# Minibinder mutations against a ribbon-helix-helix domain-containing protein

The target is a ribbon-helix-helix domain-containing protein from Pseudomonadota.

Target sequence: MCKLFTDADPALWASHTRSVRLEGVSTSVRLEGFFWGVLEEIGHRDGLGLSQLLSRLSREWVEAGRDPDNFASFLRVCCGRFHALQLAGEVPTQPQESLADLDAEGILARERQRHAASAGGHAEAASCSATR

Starting binder sequence: PTRRELIREYFEEAFKELFLMRYRAARAAGGRPYTADDFMDDLTVEFEKAYNRLRRGASEEEKEFLDDAHRVFDELQDGDFLDELRALGAAEDQ

Here is the predicted structure of the unmutated complex.
């Protein structure tokens, strides 16, 4: 495994900047090329170009009351979750397969269960606030 | 032509001229090559600053125009414009 990570294509972490409007203010989003590539794929699966995807996600982020300063972090996490959900068998791996018909509610519930199990956190009596 | 089509034509022409000017200046200086990717990163930040400055104090009609311009600018990055700039740089090297 010696050089598997250090000799990867430098383009994967070369940073690039795109503009996004958040509440009538233009802001720059700077991400590594790896993440731009994943976002572009996510958009294409839903028939969106990258600017259309970013516009939609930024609008939804603001409407959910989320902190605009965390938008880049949100995008990186989306990319990571996209791959993790593929590994879990929840999101199709073939690039021509649409994301539009996924059962988001079911996928989110199962994701929460996996994370709770990974943290060693099944809801024992101590996690219930109602003691006798 | 639509307003967005006019804006796009203006941006493509103006930004290609600006790229070539900066490309030639960097080449004459003999340092690190100035790429189309470098230009788009610089231009994005410059556009952001100009948009934000102009939108403060703009009328509602002016805001609509600026928002159209921002939409067109963002869409340039979805298409072939970056590759067109790369081709311009390569042609200058000949």
């Amino acid at each position: 495994m010696c050089k598997l990570f250090t000799d990867a294509d430098p383009a994967l972490w070369a940073s690039h900047t795109r503009s996004v409007r958040l509440e009538g203010v233009s802001t720059s989003v700077r991400l590594e090329g790896f993440f731009w590539g994943v976002l572009e794929e996510i958009g294409h699966r839903d028939g969106l170009g990258l600017s259309q995807l970013l516009s939609r996600l930024s609008r939804e982020w603001v409407e959910a009351g989320r902190d605009p300063d965390n938008f880049a972090s949100f995008l990186r996490v989306c990319c990571g979750r996209f791959h993790a959900l593929q590994l879990a068998g929840e999101v199709p791996t073939q690039p021509q397969e649409s994301l539009a018909d996924l059962d988001a509610e079911g996928i989110l519930a199962r994701e929460r269960q996996r994370h709770a199990a990974s943290a060693g956190g099944h809801a024992e009596a101590a996690s219930c606030s109602a003691t006798r | 032509p639509t307003r967005r089509e006019l804006i796009r034509e203006y941006f493509e022409e103006a930004f290609k001229e600006l790229f070539l000017m900066r490309y030639r200046a960097a080449r004459a200086a003999g340092g690190r090559p100035y790429t189309a990717d470098d230009f788009m990163d610089d231009l994005t930040v410059e556009f952001e600053k100009a948009y934000n400055r102009l939108r403060r104090g703009a009328s509602e009609e002016e805001k609509e125009f600026l928002d159209d311009a921002h939409r067109v600018f963002d869409e340039l990055q979805d298409g072939d414009f970056l590759d067109e700039l790369r081709a311009l740089g390569a042609a200058e090297d000949q």

All structures and outcomes here are computed predictions, and none has been tested experimentally.

## Round 1: asparagine in place of Tyr51

The starting design is the first reference. Its Tyr51, on helix 2, lies against target Arg21, Gly24, Val25 and Ser26. With asparagine, predicted affinity moves downward, and the reference stays. The variant cannot be placed confidently on the target, plausibly because a small amide cannot replace the ring's broad surface.

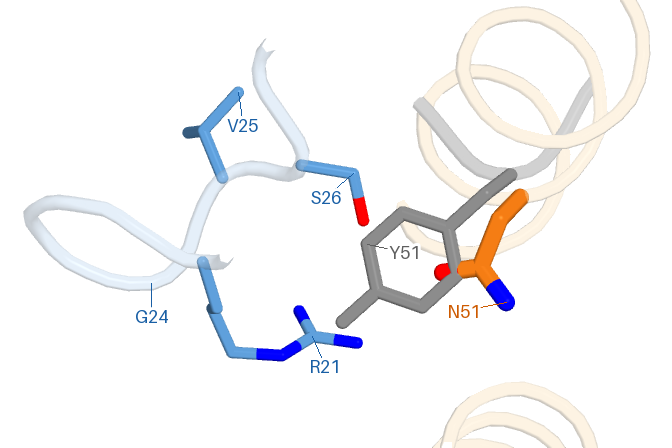
Asparagine (orange) in place of binder Tyr51 (gray), with target Arg21, Gly24, Val25 and Ser26 in blue. The close-ups each come from a single predicted structure, whose polar contacts are dashed; the text counts only contacts that most of the models share.

## Round 2: threonine in place of Arg55

Binder Arg55, on helix 2, rests against target Gly24. The threonine mutant is classed as affinity-enhancing in the prediction and becomes the reference. Thr55 has no consistent target contact, but binder Tyr51 gains a hydrogen bond to target Arg21, and binder Asp74 a backbone hydrogen bond with target Arg18. Binder Asp67 stops packing against Arg21. Removing a positive charge may suit this arginine-bearing surface.

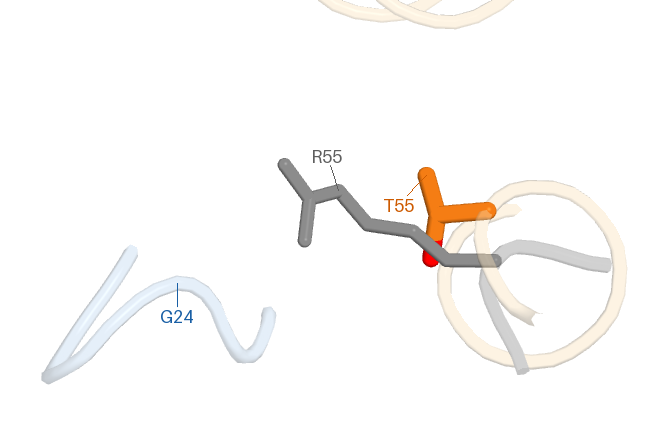
Threonine in place of Arg55, with target Gly24.

## Round 3: glycine in place of Asp41

Binder Asp41, on helix 2, hydrogen-bonds to the target's Thr17 backbone and forms a salt bridge with its Arg30. Glycine is predicted to destabilize the complex greatly and is not kept. No reliable binding arrangement emerges. Losing the carboxylate presumably removes both links, and glycine may also loosen the helix.

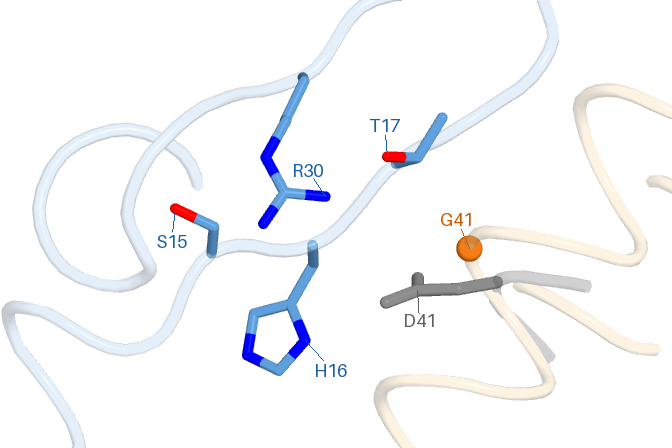
Glycine in place of Asp41, with target Thr17 and Arg30.

## Round 4: aspartate in place of Arg71

Binder Arg71, on helix 3, sits near the like charge of target Arg21. The aspartate variant is predicted to bind far better and becomes the reference, retaining Thr55. Asp71 forms a salt bridge with Arg21, so repulsion turned into attraction is the likely cause. Binder Glu48 and Asp67 gain backbone hydrogen bonds with target Ser28 and Arg21, respectively, while binder Tyr51 loses its hydrogen bond to Arg21.

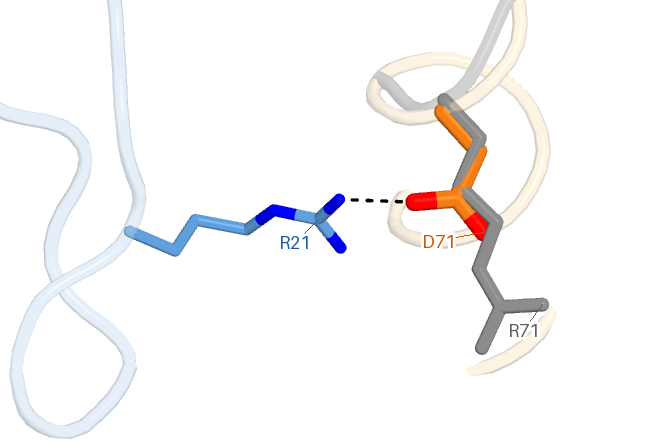
Aspartate in place of Arg71, with target Arg21.

## Round 5: glutamate in place of Asp78

Binder Asp78, on helix 3, forms a salt bridge with target Arg18 and hydrogen-bonds to the backbone and side chain of target Ser51. With glutamate, computed affinity falls, so Asp78 stays. Glu78 keeps these links and adds target Leu50, so the contacts do not explain the decline.

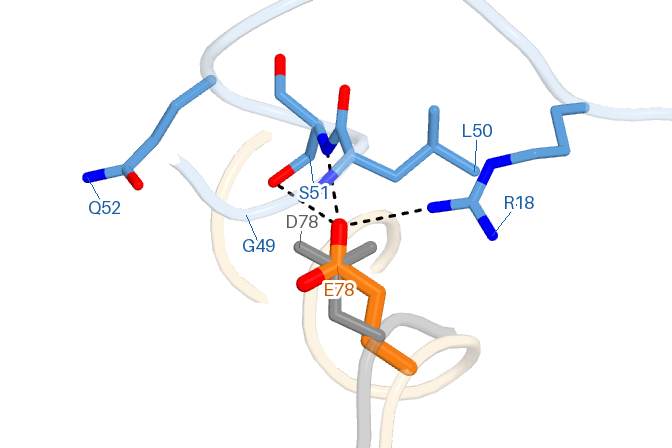
Glutamate in place of Asp78, with target Arg18, Leu50 and Ser51.

## Round 6: aspartate in place of Asn52

Binder Asn52, on helix 2, touches target Ser26 and hydrogen-bonds to its backbone. The prediction classes the mutation as strongly affinity-reducing, and the reference stands. The variant's placement is uncertain. Asparagine can donate a hydrogen bond whereas charged aspartate cannot, which would matter if the partner is the backbone carbonyl.

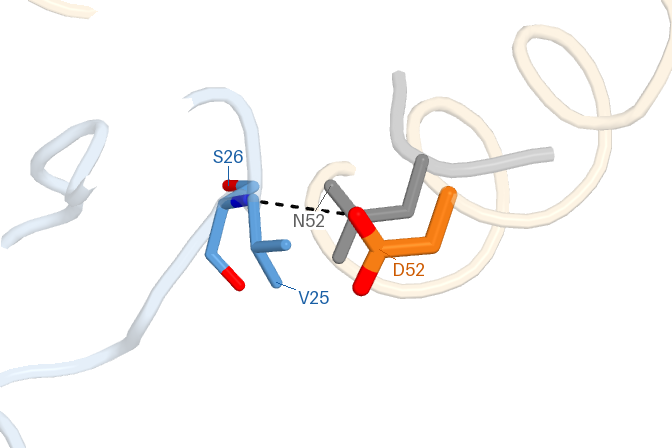
Aspartate in place of Asn52, with target Val25 and Ser26.

## Round 7: isoleucine in place of Asp71

Binder Asp71 pairs with target Arg21. Isoleucine sharply destabilizes the modelled complex, so aspartate stays. Ile71 only grazes Arg21, and the backbone hydrogen bonds gained in round 4 disappear. It appears that this position benefits from a negative charge, beyond simply lacking a positive one.

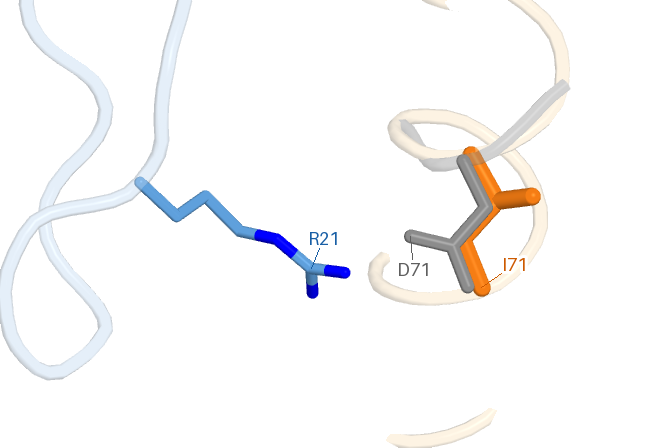
Isoleucine in place of Asp71, with target Arg21.

## Round 8: valine in place of Thr44

Binder Thr44, on helix 2, lies across target Thr17, Arg18 and Ser19. The valine variant is expected to bind about as well, and the reference keeps threonine. Val44 covers the same residues, although binder Glu48 and Asp67 lose their backbone hydrogen bonds. The shared branched shape probably matters more than the hydroxyl.

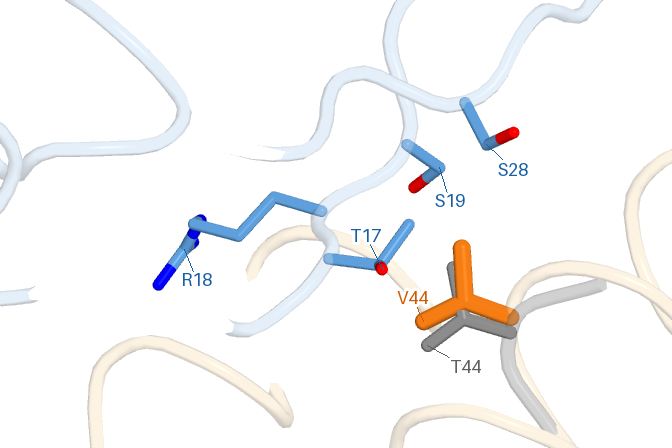
Valine in place of Thr44, with target Thr17, Arg18 and Ser19.

## Round 9: threonine in place of Tyr51

Binder Tyr51 now leans on target Arg21 and Ser26. Under this mutation, predicted affinity drops steeply, and tyrosine stays. As with asparagine, there is no dependable model of the complex. Both replacements are small and polar, suggesting that the site needs the large aromatic face.

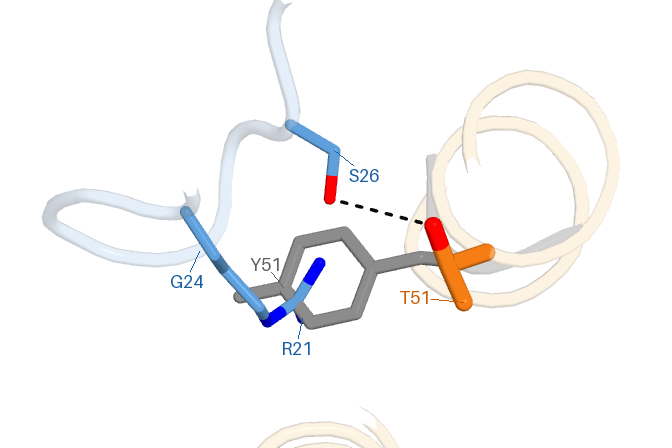
Threonine in place of Tyr51, with target Arg21, Gly24 and Ser26.

## Round 10: serine in place of Asp74

Binder Asp74, on helix 3, meets the target through a backbone hydrogen bond with Arg18, a hydrogen bond to Ser19 and a salt bridge with Arg21. The mutant is computed to be affinity-reducing and is set aside. Of those links, Ser74 keeps only the one to Arg18. Serine is probably too short to reach Ser19, and new contacts elsewhere apparently do not compensate.

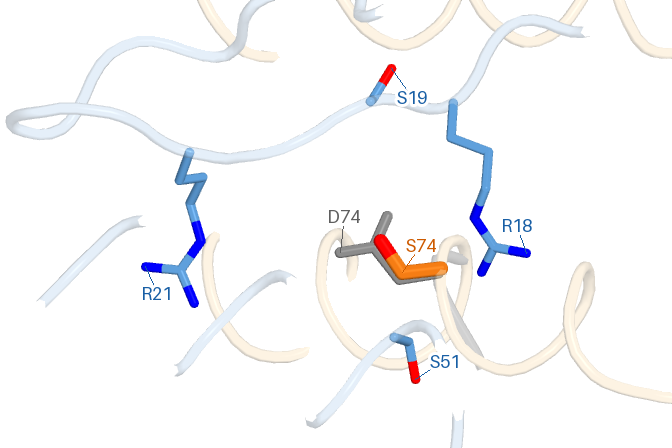
Serine in place of Asp74, with target Arg18, Ser19 and Arg21.

## Round 11: asparagine in place of Asp74

Binder Asp74 again starts with links to target Arg18, Ser19 and Arg21. Asparagine leaves the complex's predicted stability about unchanged and is not carried forward. Asn74 gives up the arginine contacts but hydrogen-bonds to both the backbone and side chain of Ser19. Alongside the serine result, this suggests that reaching Ser19 matters more than charge.

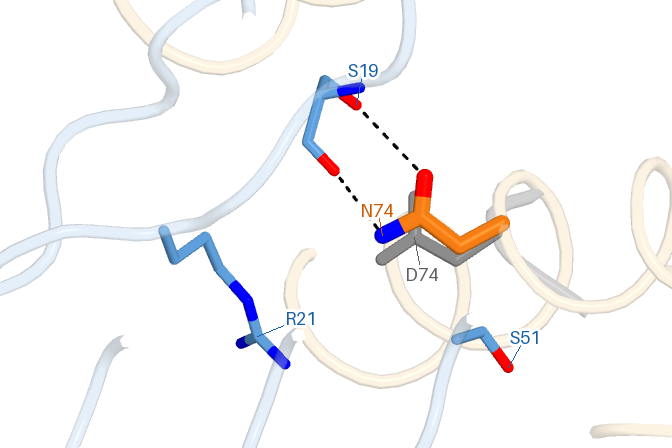
Asparagine in place of Asp74, with target Ser19 and Arg21.

## Round 12: valine in place of Glu48

Binder Glu48, on helix 2, lies along target Ser26, Thr27 and Ser28, hydrogen-bonding to Ser28. The valine variant is predicted to bind far better and becomes the reference, retaining Thr55 and Asp71. Val48 sits against target Ser19, Ser26 and Thr27 without hydrogen bonds. Binder Asp67 and His70 gain packing against target Arg21 and Val20, respectively. A compact nonpolar group may fit these strands better and avoid the cost of burying a charge.

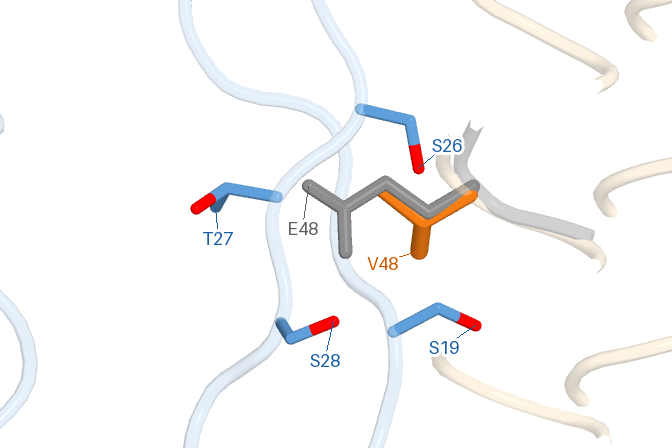
Valine in place of Glu48, with target Ser19, Ser26, Thr27 and Ser28.

## Round 13: glutamine in place of His70

Binder His70, on helix 3, touches the target's Ser19, Val20 and Arg21 and hydrogen-bonds to its Ser26. With glutamine, modelled affinity moves downward, so histidine stays. Gln70 hydrogen-bonds to both serines but packs only against Arg21. The ring's wider contact seems worth more than the added hydrogen bond.

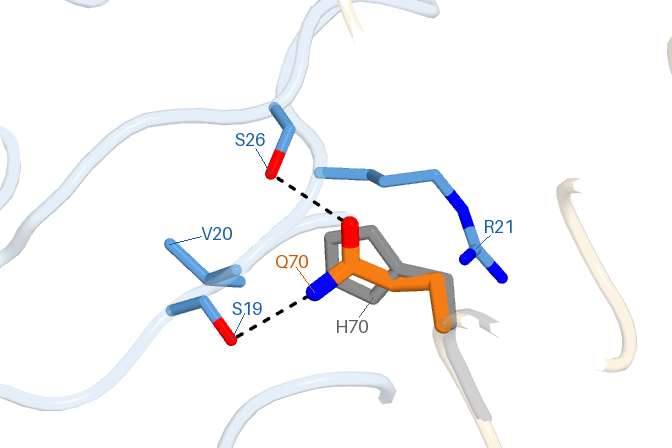
Glutamine in place of His70, with target Ser19, Val20, Arg21 and Ser26.

## Round 14: histidine in place of Asp37

Binder Asp37, on helix 2, only brushes target His16. The mutation is classed as roughly neutral for predicted affinity, and the reference stands. His37 packs against His16 and hydrogen-bonds to it. Such contacts may be worth little at the interface's edge, where water competes for them.

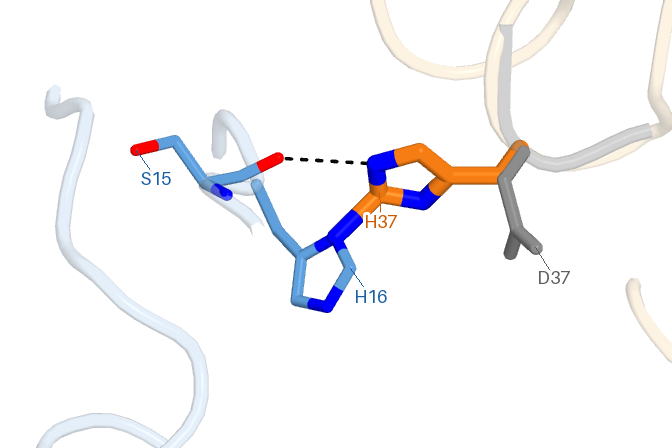
Histidine in place of Asp37, with target Ser15 and His16.

## Round 15: leucine in place of Asp67

Binder Asp67, on helix 3, rests against target Arg21 and forms a salt bridge with it. Leucine leaves the modelled complex about as stable and is not adopted. Leu67 preserves the packing without the charge pair. That salt bridge may be dispensable because binder Asp71 already pairs with Arg21.

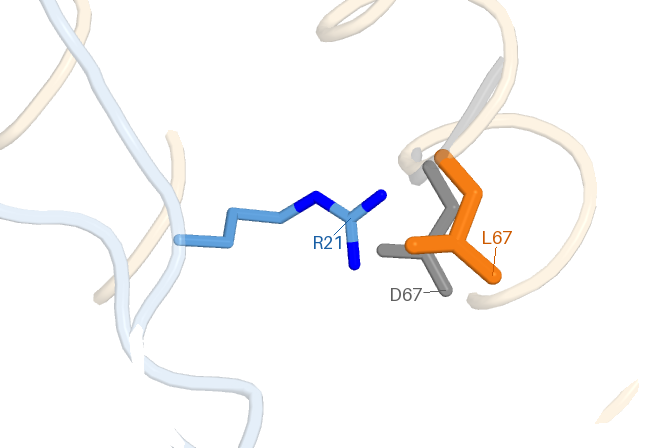
Leucine in place of Asp67, with target Arg21.

## Round 16: glutamate in place of Asp78, with Val48 present

Binder Asp78 now touches target Gly49 and Leu50 as well as Arg18 and Ser51. The glutamate variant is again predicted to bind worse, and aspartate stays. Glu78 holds Leu50 and Ser51 but loses Gly49 and the Arg18 salt bridge. That bridge survives in round 5, so a poorer fit of the longer, more flexible chain is a likelier common cause.

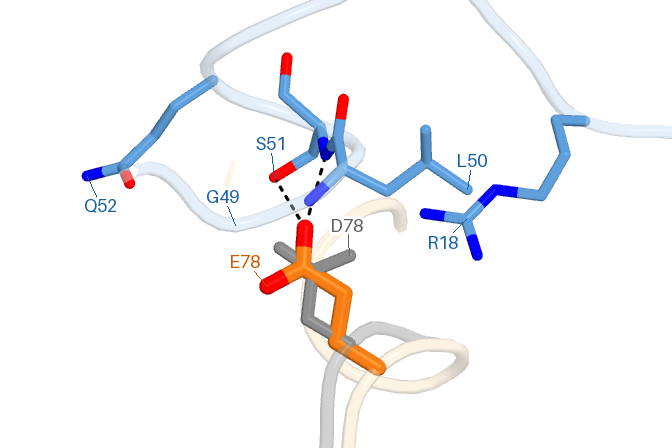
Glutamate in place of Asp78, with target Arg18, Gly49, Leu50 and Ser51.

## Round 17: serine in place of Thr44

Binder Thr44 still covers target Thr17, Arg18 and Ser19. With serine, predicted affinity declines, and the reference is unchanged. Ser44 gains a hydrogen bond to the Thr17 backbone but no longer touches Ser19. Since valine is tolerated, the missing methyl group is the likely cause.

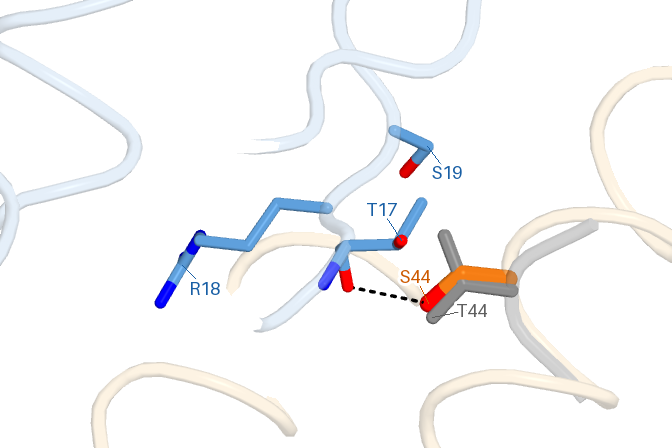
Serine in place of Thr44, with target Thr17, Arg18 and Ser19.

## The overall best design

The best design comes from round 12, with valine in place of Glu48, threonine in place of Arg55 and aspartate in place of Arg71. It is predicted to bind far better than the start, with a confidently modelled interface.

Final binder sequence: PTRRELIREYFEEAFKELFLMRYRAARAAGGRPYTADDFMDDLTVEFVKAYNRLTRGASEEEKEFLDDAHDVFDELQDGDFLDELRALGAAEDQ

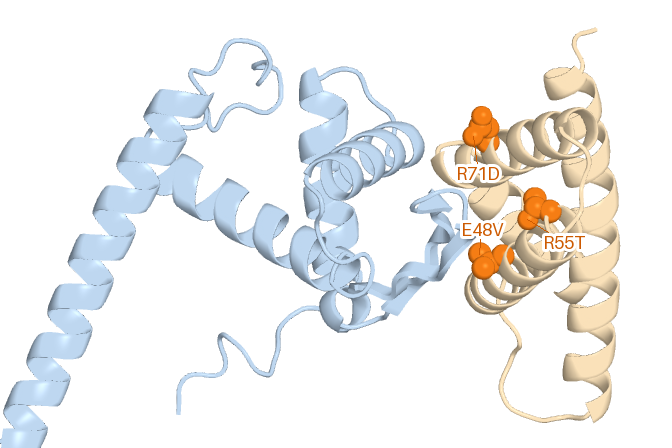
The final complex, with the target pale blue, the binder pale orange and side chains that differ from the start as orange spheres.

## What this target wants from a binder

The predictions favor two binder helices laid against the target's strands, with acidic groups meeting its arginines: binder Asp41 for target Arg30, Asp71 for Arg21, and Asp78 for Arg18. They also favor close packing from the binder: a branched threonine or valine at 44, compact valine at 48, and the rings of Tyr51 and His70. For hydrogen bonding, they prefer binder Asn52 against the target's Ser26 backbone, and aspartate or asparagine at binder position 74 to reach target Ser19. Binder positions 37 and 67 tolerate the replacements tried.

In the binder, the predictions disfavor arginine at 55 or 71, isoleucine at 71, glutamate at 48 or 78, aspartate at 52, glutamine at 70, and smaller side chains at 41, 44, 51 or 74. At positions 44, 48 and 70, good packing appears to count for more than an extra hydrogen bond.